Biochemist: What surface of the bacterial ribosomal protein uL23 does this nanobody cover?
The target sequence is: MNIYDVIKKPLITEKTTVEKDDKNVIAFVVNGAANKIEIKAAVEKLFNAQVSAVNTVNVAGKTKRTAKGIGKRSNWKKAYVTLKEGSNVDFFEA
The starting binder is: QVQLQESGGGLVQPGGSLRLSCAASGRTDNINYGSWFRQAPGKEREFVATAAWNVDLAFYADSVQGRFTVSRDNAKNTVYLQMNSLKPEDTAVYYCAINIKISPGTTEKYWGQGTQVTVSS

Here is the predicted structure of the unmutated complex.
């Protein structure tokens, strides 16, 4: 998979921020087809990070109304990326 | 080492547009990404948008997705924020941040002094 298609956006929730501070973990919405190896490589290359672990969770898409009737949003994948000690990614922290 | 200068803020009516600029000077080798944050009175500073420096990749807060566009000009070491369809809730001081790659896995963040954006009828 193209590394530019792996990471979709960071998750900027209060829980994610606390986990980063305590355990140096950052969460991302990633492509549902991306595996942990691809997610690690993408985060390291795109953000100059050193990743020690990746944990993923598949999330079911919500039902929505569309111009063609009732549809379902695509399933998406959440990745919890643990950074090695001394590594940082802080583009969404003040 | 690195100094950031924001510009382009001002007073605008709802539905209007503004373009913010953030020029980096000093030791600007190895910029990793550039970001915009904002802080409304009495609130915490919040993420708005980030542009990766060496790839065509940008991230946005949900509240601005589809209305704001972040970009950069690597030759000028400048980050831009195009803000369209502005709403009163976009009123804030907007801060630029630049992350500089120091070593593998380590970056250093630099902040501008901020530029005021006011959206009011």
């Amino acid at each position: 998979m193209n590394i530019y298609d792996v990471i979709k956006k960071p998750l900027i929730t209060e829980k994610t921020t606390v986990e980063k501070d305590d355990k140096n973990v950052i969460a991302f919405v990633v492509n549902g087809a991306a595996n942990k190896i691809e997610i690690k490589a993408a985060v390291e290359k795109l953000f100059n990070a050193q990743v020690s672990a990746v944990n993923t969770v598949n999330v079911a898409g919500k039902t929505k109304r569309t111009a063609k009737g009732i549809g379902k949003r695509s399933n998406w994948k959440k990745a919890y990326v643990t950074l090695k000690e001394g590594s940082n990614v802080d583009f969404f922290e003040a | 080492q690195v100094q950031l200068q924001e510009s382009g803020g001002g007073l605008v009516q709802p539905g209007g547009s503004l373009r913010l600029s953030c020029a980096a000077s000093g030791r600007t080798d190895n910029i990793n990404y550039g970001s915009w944050f904002r802080q409304a009175p009495g609130k915490e500073r919040e993420f708005v948008a980030t542009a990766a420096w060496n790839v065509d990749l940008a991230f946005y807060a949900d509240s601005v997705q589809g209305r704001f566009t972040v970009s950069r000009d690597n030759a000028k070491n400048t980050v831009y924020l195009q803000m369209n369809s502005l709403k009163p809730e976009d009123t804030a001081v907007y801060y630029c941040a630049i992350n500089i790659k120091i070593s593998p896995g380590t970056t250093e963040k630099y902040w501008g002094q901020g530029t005021q954006v006011t959206v009011s009828s």

Structural biologist: A patch spanning the target's Lys8 to Pro10 strand, helical Leu46 and Phe47, the Asn48 loop, and the tail around Phe91. The structures are computed, so every effect on binding is a prediction. Edits are to the binder, numbered sequentially rather than by an antibody scheme. Each variant is built on and compared with the incumbent, the best design so far.

Biochemist: Is serine 35 to tyrosine with threonine 50 to valine a gain or a loss?

Structural biologist: A large predicted loss. In CDR1, Ser35 has no stable target contact, while CDR2's Thr50 rests against the target's Phe91. The variant has no reliable placement. Tyrosine may crowd the interface, but neither edit is isolated.

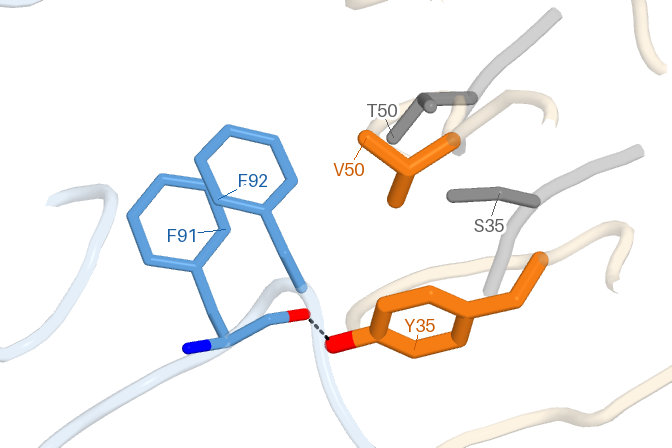
Threonine 50 to valine and serine 35 to tyrosine, with old side chains gray, new ones orange, and target Phe91 and Phe92 blue. The close-ups each come from a single predicted structure, whose polar contacts are dashed; the text counts only contacts that most of the models share.

Biochemist: What is the net effect of asparagine 32 to methionine with threonine 106 to alanine?

Structural biologist: Essentially none is predicted. In CDR1, Met32 trades packing and a hydrogen bond at the target's Phe47 for packing against its Asn48. CDR3's residue 106 bonds to that asparagine through its backbone, which alanine preserves.

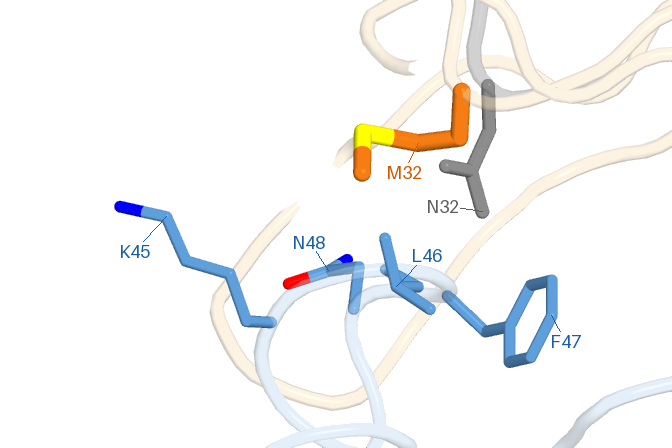
Asparagine 32 to methionine, with target Leu46, Phe47 and Asn48.

Biochemist: Which way does affinity move with glycine 105 to arginine?

Structural biologist: Downward, in the model. This CDR3 glycine's backbone hydrogen-bonds to the target's Asn48, Ser87 and Asn88. With arginine, no convincing complex emerges, perhaps because so close an approach leaves little room for a side chain.

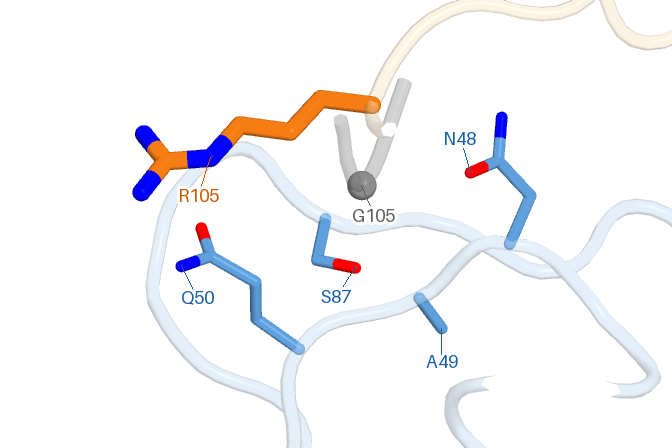
Glycine 105 to arginine, with target Asn48, Gln50 and Ser87.

Biochemist: Does serine 103 to leucine help or hurt?

Structural biologist: Neither, by prediction. This CDR3 residue bonds to the target's Asn48 through its backbone, and leucine does likewise.

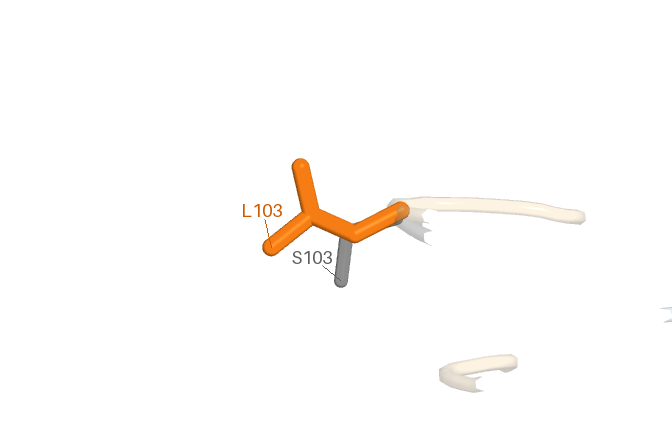
Serine 103 to leucine, with no target residue near enough to draw.

Biochemist: What is the net result of threonine 50 to proline, lysine 101 to glutamate and glycine 105 to serine?

Structural biologist: A large computed loss, with no dependable pose. Thr50, CDR3's Lys101 and Gly105 normally meet the target's Phe91 and Asn48 loop. Proline could distort the binder's strand, glutamate reverses a charge, and serine may crowd the loop, but their effects are inseparable.

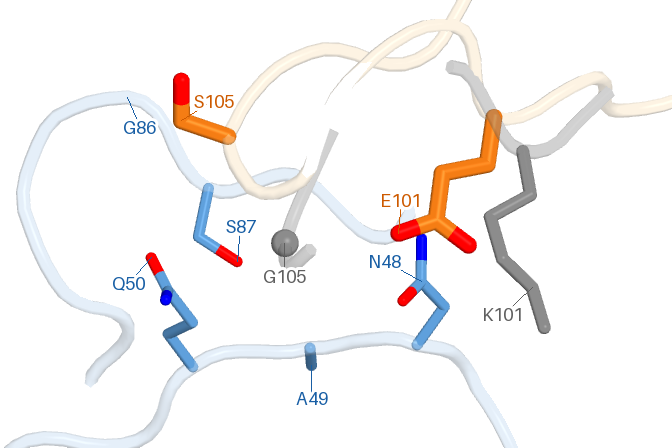
Glycine 105 to serine and lysine 101 to glutamate, laid onto the earlier pose, with target Asn48, Gln50 and Ser87.

Biochemist: Where does tyrosine 33 to tryptophan take affinity?

Structural biologist: Upward, as modelled, making this the incumbent. CDR1's Tyr33 hydrogen-bonds to the target's Asp90 and touches Phe91. Tryptophan instead bonds to the backbone of the target's Leu46 and lies against both Phe47 and Phe91. The broader ring apparently suits this hydrophobic patch, even though the binder's Lys109 loses its salt bridge to the target's Asp90.

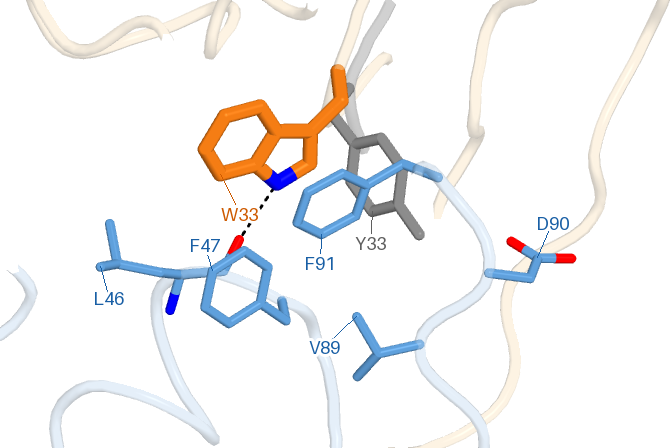
Tyrosine 33 to tryptophan, with target Leu46, Phe47, Asp90 and Phe91.

Biochemist: Is asparagine 32 to aspartate a gain or a loss?

Structural biologist: A predicted wash. Asn32 now bonds to the target's Leu46 backbone, whereas aspartate, lacking a side-chain donor, only grazes Leu46 and Asn48. That bond seems dispensable.

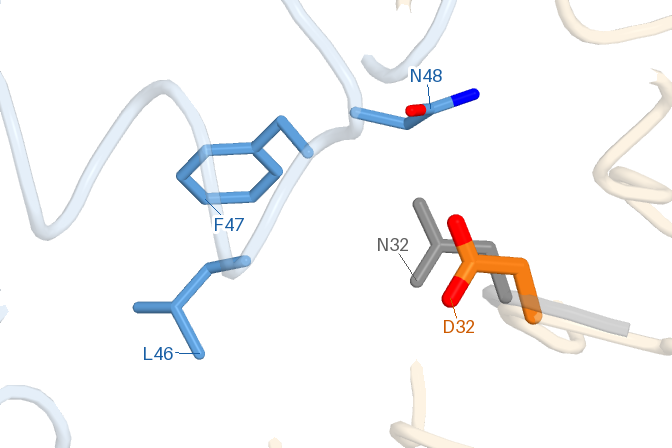
Asparagine 32 to aspartate, with target Leu46, Phe47 and Asn48.

Biochemist: What is the net effect of tryptophan 33 to tyrosine, proline 104 to phenylalanine and threonine 107 to leucine?

Structural biologist: A large predicted loss, without a credible pose. In CDR3, Pro104 skims the target's Asn48 and Gln50, and Thr107 makes a side-chain hydrogen bond to Asn48 that leucine cannot. The starting design docks with Tyr33, so the CDR3 edits probably contribute.

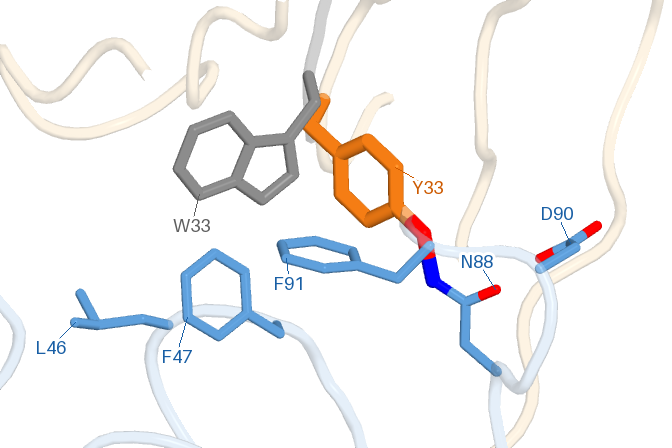
Tryptophan 33 to tyrosine, with target Leu46, Phe47 and Phe91.

Biochemist: Which way do phenylalanine 59 to tyrosine and threonine 107 to asparagine move affinity?

Structural biologist: Upward, by prediction, and both are carried forward. In CDR2, Tyr59 keeps phenylalanine's packing on the target's Lys8 to Pro10 and Phe92, adding contact with Phe47 and a hydrogen bond to Ile7's backbone. Asn107 retains the bond to the target's Asn48 and adds bonds to the backbones of Phe47, Asn48 and Asn88. Both seem to satisfy exposed backbone groups, though neither can be credited alone.

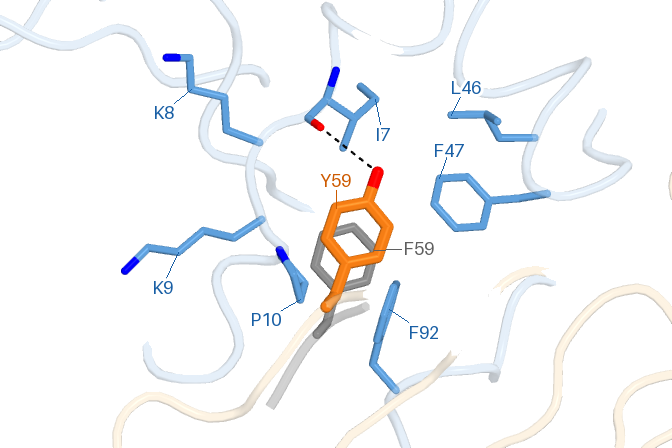
Phenylalanine 59 to tyrosine, with target Ile7 to Pro10, Phe47 and Phe92.

Biochemist: Does tryptophan 33 to isoleucine gain or lose?

Structural biologist: It loses, in the model. Tryptophan's hydrogen bond and packing give way to glancing contact with the target's Leu46 and Phe47. Hydrophobicity alone seems insufficient without the ring's reach.

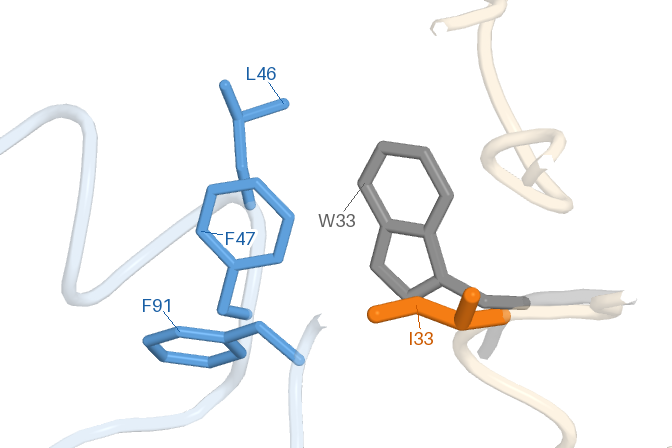
Tryptophan 33 to isoleucine, with target Leu46, Phe47 and Phe91.

Biochemist: What does serine 103 to glycine do overall?

Structural biologist: Nothing appreciable to predicted binding. The backbone bond to the target's Asn48 survives, as with leucine, so the side chain appears to matter little.

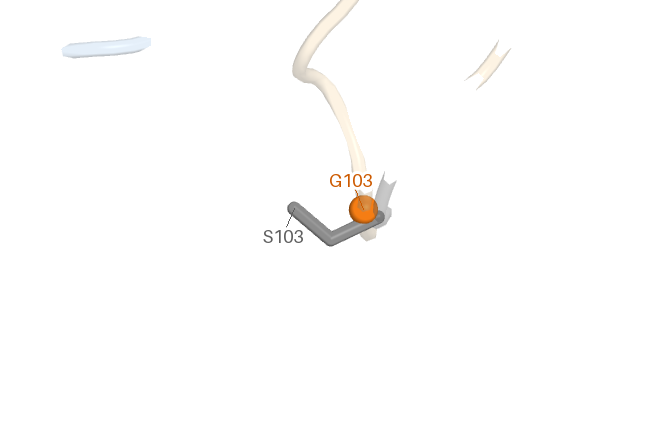
Serine 103 to glycine, with no target residue within drawing range.

Biochemist: Where does affinity go with leucine 57 to tyrosine, asparagine 99 to proline and lysine 109 to arginine?

Structural biologist: Sharply downward, by prediction, with no trustworthy placement. CDR2's Leu57 leans on the target's Leu46, while CDR3's Asn99 and Lys109 hydrogen-bond to its tail at Asp90. Proline removes Asn99's amide and may bend CDR3, but any of these edits could be responsible.

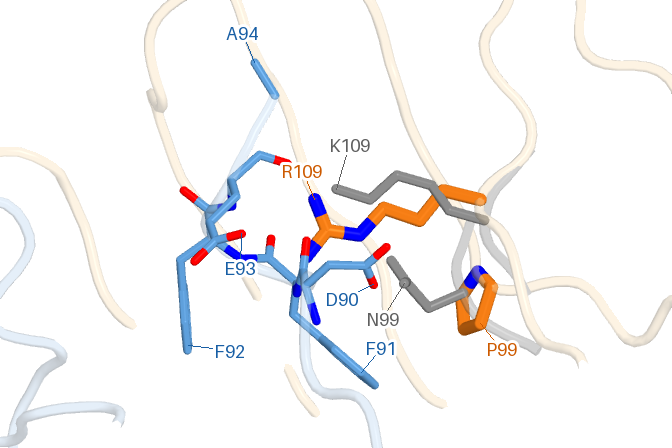
Lysine 109 to arginine and asparagine 99 to proline, laid onto the earlier pose, with target Asp90 to Ala94.

Biochemist: Is tyrosine 59 to aspartate with lysine 101 to serine a gain or a loss?

Structural biologist: A large modelled loss. Of tyrosine's broad footprint, Asp59 keeps only the target's Pro10. Ser101 still touches the target's Asn48 and adds a hydrogen bond, so the missing ring is the likelier cause.

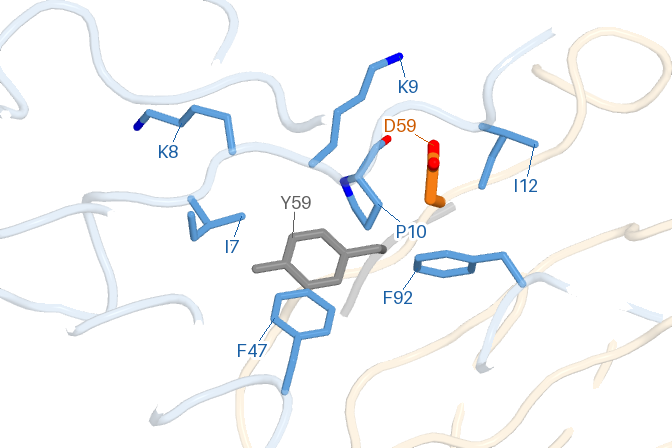
Tyrosine 59 to aspartate, with target Ile7 to Pro10, Phe47 and Phe92.

Biochemist: What is the net effect of asparagine 32 to valine, glycine 105 to threonine and threonine 106 to glutamine?

Structural biologist: A predicted net loss. Val32 loses the bond to the target's Leu46, while Gln106 adds one to its Gly86. Thr105 touches the target's Gln50 but forfeits glycine's backbone bonds, making it my main suspect, given the arginine result.

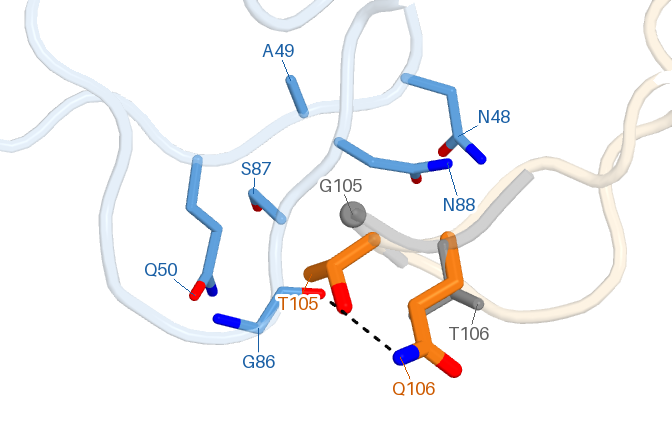
Glycine 105 to threonine and threonine 106 to glutamine, with target Asn48, Gln50 and Gly86 to Asn88.

Biochemist: Which direction does leucine 57 to glycine send affinity?

Structural biologist: Downward, as computed. Leucine covers the target's Leu46, whereas glycine merely brushes its Tyr4, presumably leaving hydrophobic surface exposed.

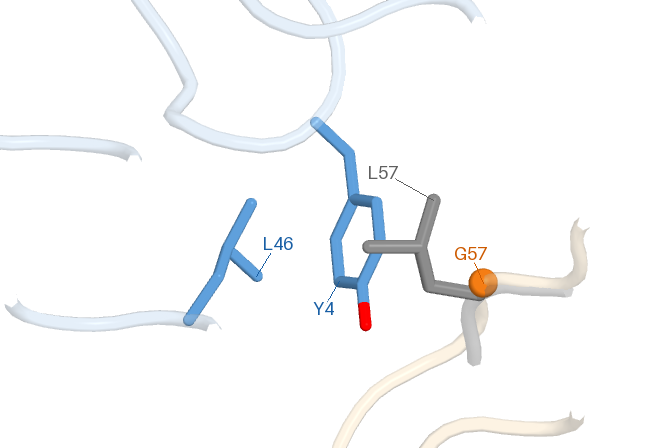
Leucine 57 to glycine, with target Tyr4 and Leu46.

Biochemist: Do tyrosine 59 to arginine, asparagine 99 to glutamine and lysine 109 to valine help or hurt?

Structural biologist: They are predicted to hurt badly, and the pose becomes uncertain. Arg59 would bring positive charge near the target's Lys8 and Lys9. Gln99 lengthens the side chain that bonds to its Asp90, and Val109 cannot replace lysine's bonds to the tail. Each is a plausible cause.

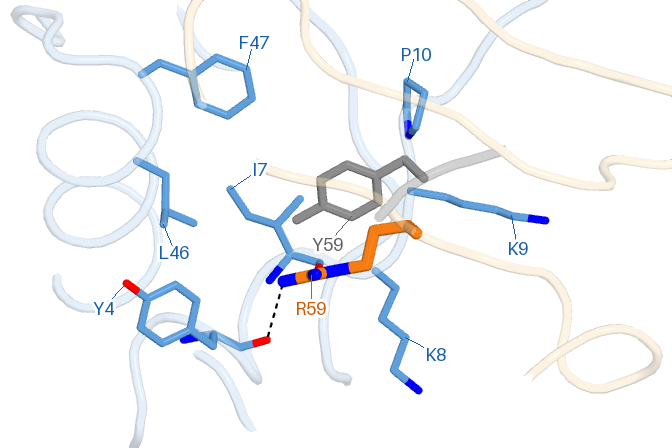
Tyrosine 59 to arginine, with target Ile7 to Pro10 and Phe47.

Biochemist: What is the net result of tryptophan 33 to leucine, leucine 57 to phenylalanine and tyrosine 59 to threonine?

Structural biologist: A modelled net loss. Leu33 keeps the target's Phe47 and Phe91 but loses Leu46. Thr59 bonds to the target's Lys8 backbone but packs only against Pro10. Phe57 extends to the target's Ile7 and Phe47, apparently too little to offset the lost rings.

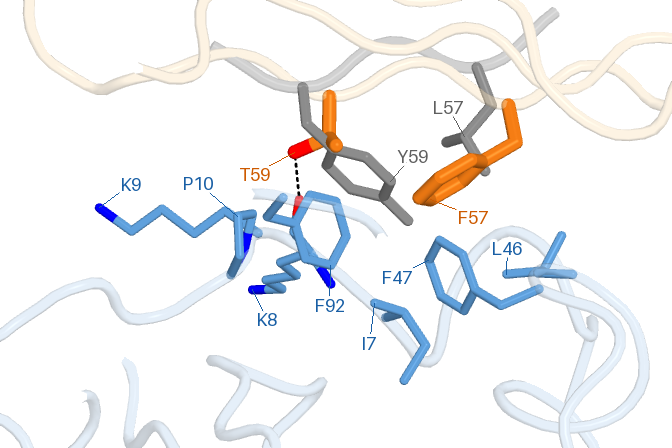
Tyrosine 59 to threonine and leucine 57 to phenylalanine, with target Ile7 to Pro10, Leu46 and Phe47.

Biochemist: Which way does affinity move with threonine 50 to isoleucine, asparagine 54 to aspartate and threonine 106 to tyrosine?

Structural biologist: Upward, by prediction, giving a new incumbent. Thr50 by now touches only the target's Phe92, whereas isoleucine reaches Phe91 too. Tyr106 keeps the backbone bond to the target's Asn48 and adds packing on Asn88. CDR2's residue 54 makes no lasting contact either way. The extra packing may explain the gain, but no edit is isolated.

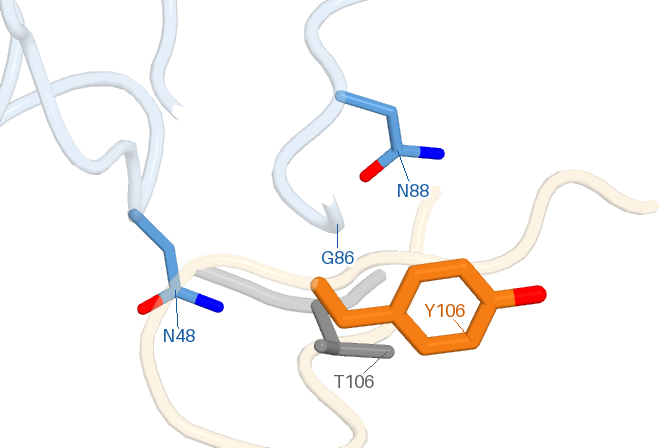
Threonine 106 to tyrosine, with target Asn48, Gly86 and Asn88.

Biochemist: Which design is best overall?

Structural biologist: That one, carrying Trp33, Ile50, Asp54, Tyr59, Tyr106 and Asn107. Its predicted binding is far better than the start's, although the modelled interface is only moderately confident.
Its sequence is: QVQLQESGGGLVQPGGSLRLSCAASGRTDNINWGSWFRQAPGKEREFVAIAAWDVDLAYYADSVQGRFTVSRDNAKNTVYLQMNSLKPEDTAVYYCAINIKISPGYNEKYWGQGTQVTVSS

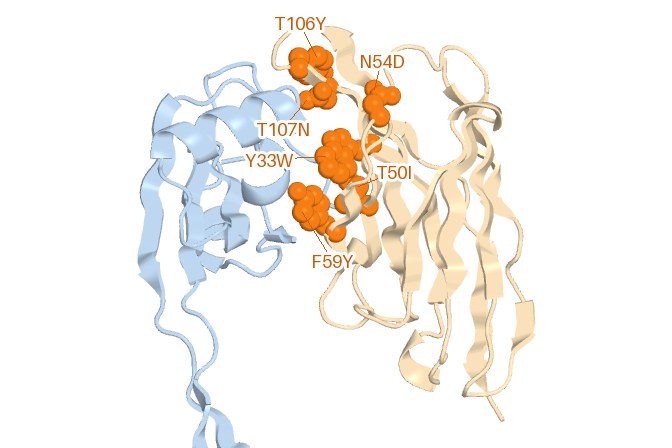
The final complex, with target pale blue, binder pale orange, and side chains that differ from the start as orange spheres.

Biochemist: So what does this target want from a binder?

Structural biologist: The predictions favor generous hydrophobic cover for the target's Leu46, Phe47, Phe91 and Phe92: tryptophan at binder position 33, leucine at 57 and possibly isoleucine at 50. Along the target's Ile7 to Pro10, they favor an aromatic ring at binder position 59, with tyrosine adding a hydrogen bond.

The target's Asn48 and Asn88 seem to want close polar partners, supplied by the binder's Gly105 and Asn107. The binder's Asn99 and Lys109 hold the tail, although they change only in combined variants. Its unedited framework also packs against that tail, and its Asp62 pairs with the target's Lys9.

Binder positions 32, 103 and 106 look tolerant. The predictions argue against shrinking 33 or 57, removing the ring at 59 or adding a side chain at 105, and more tentatively against proline at 50 or 99.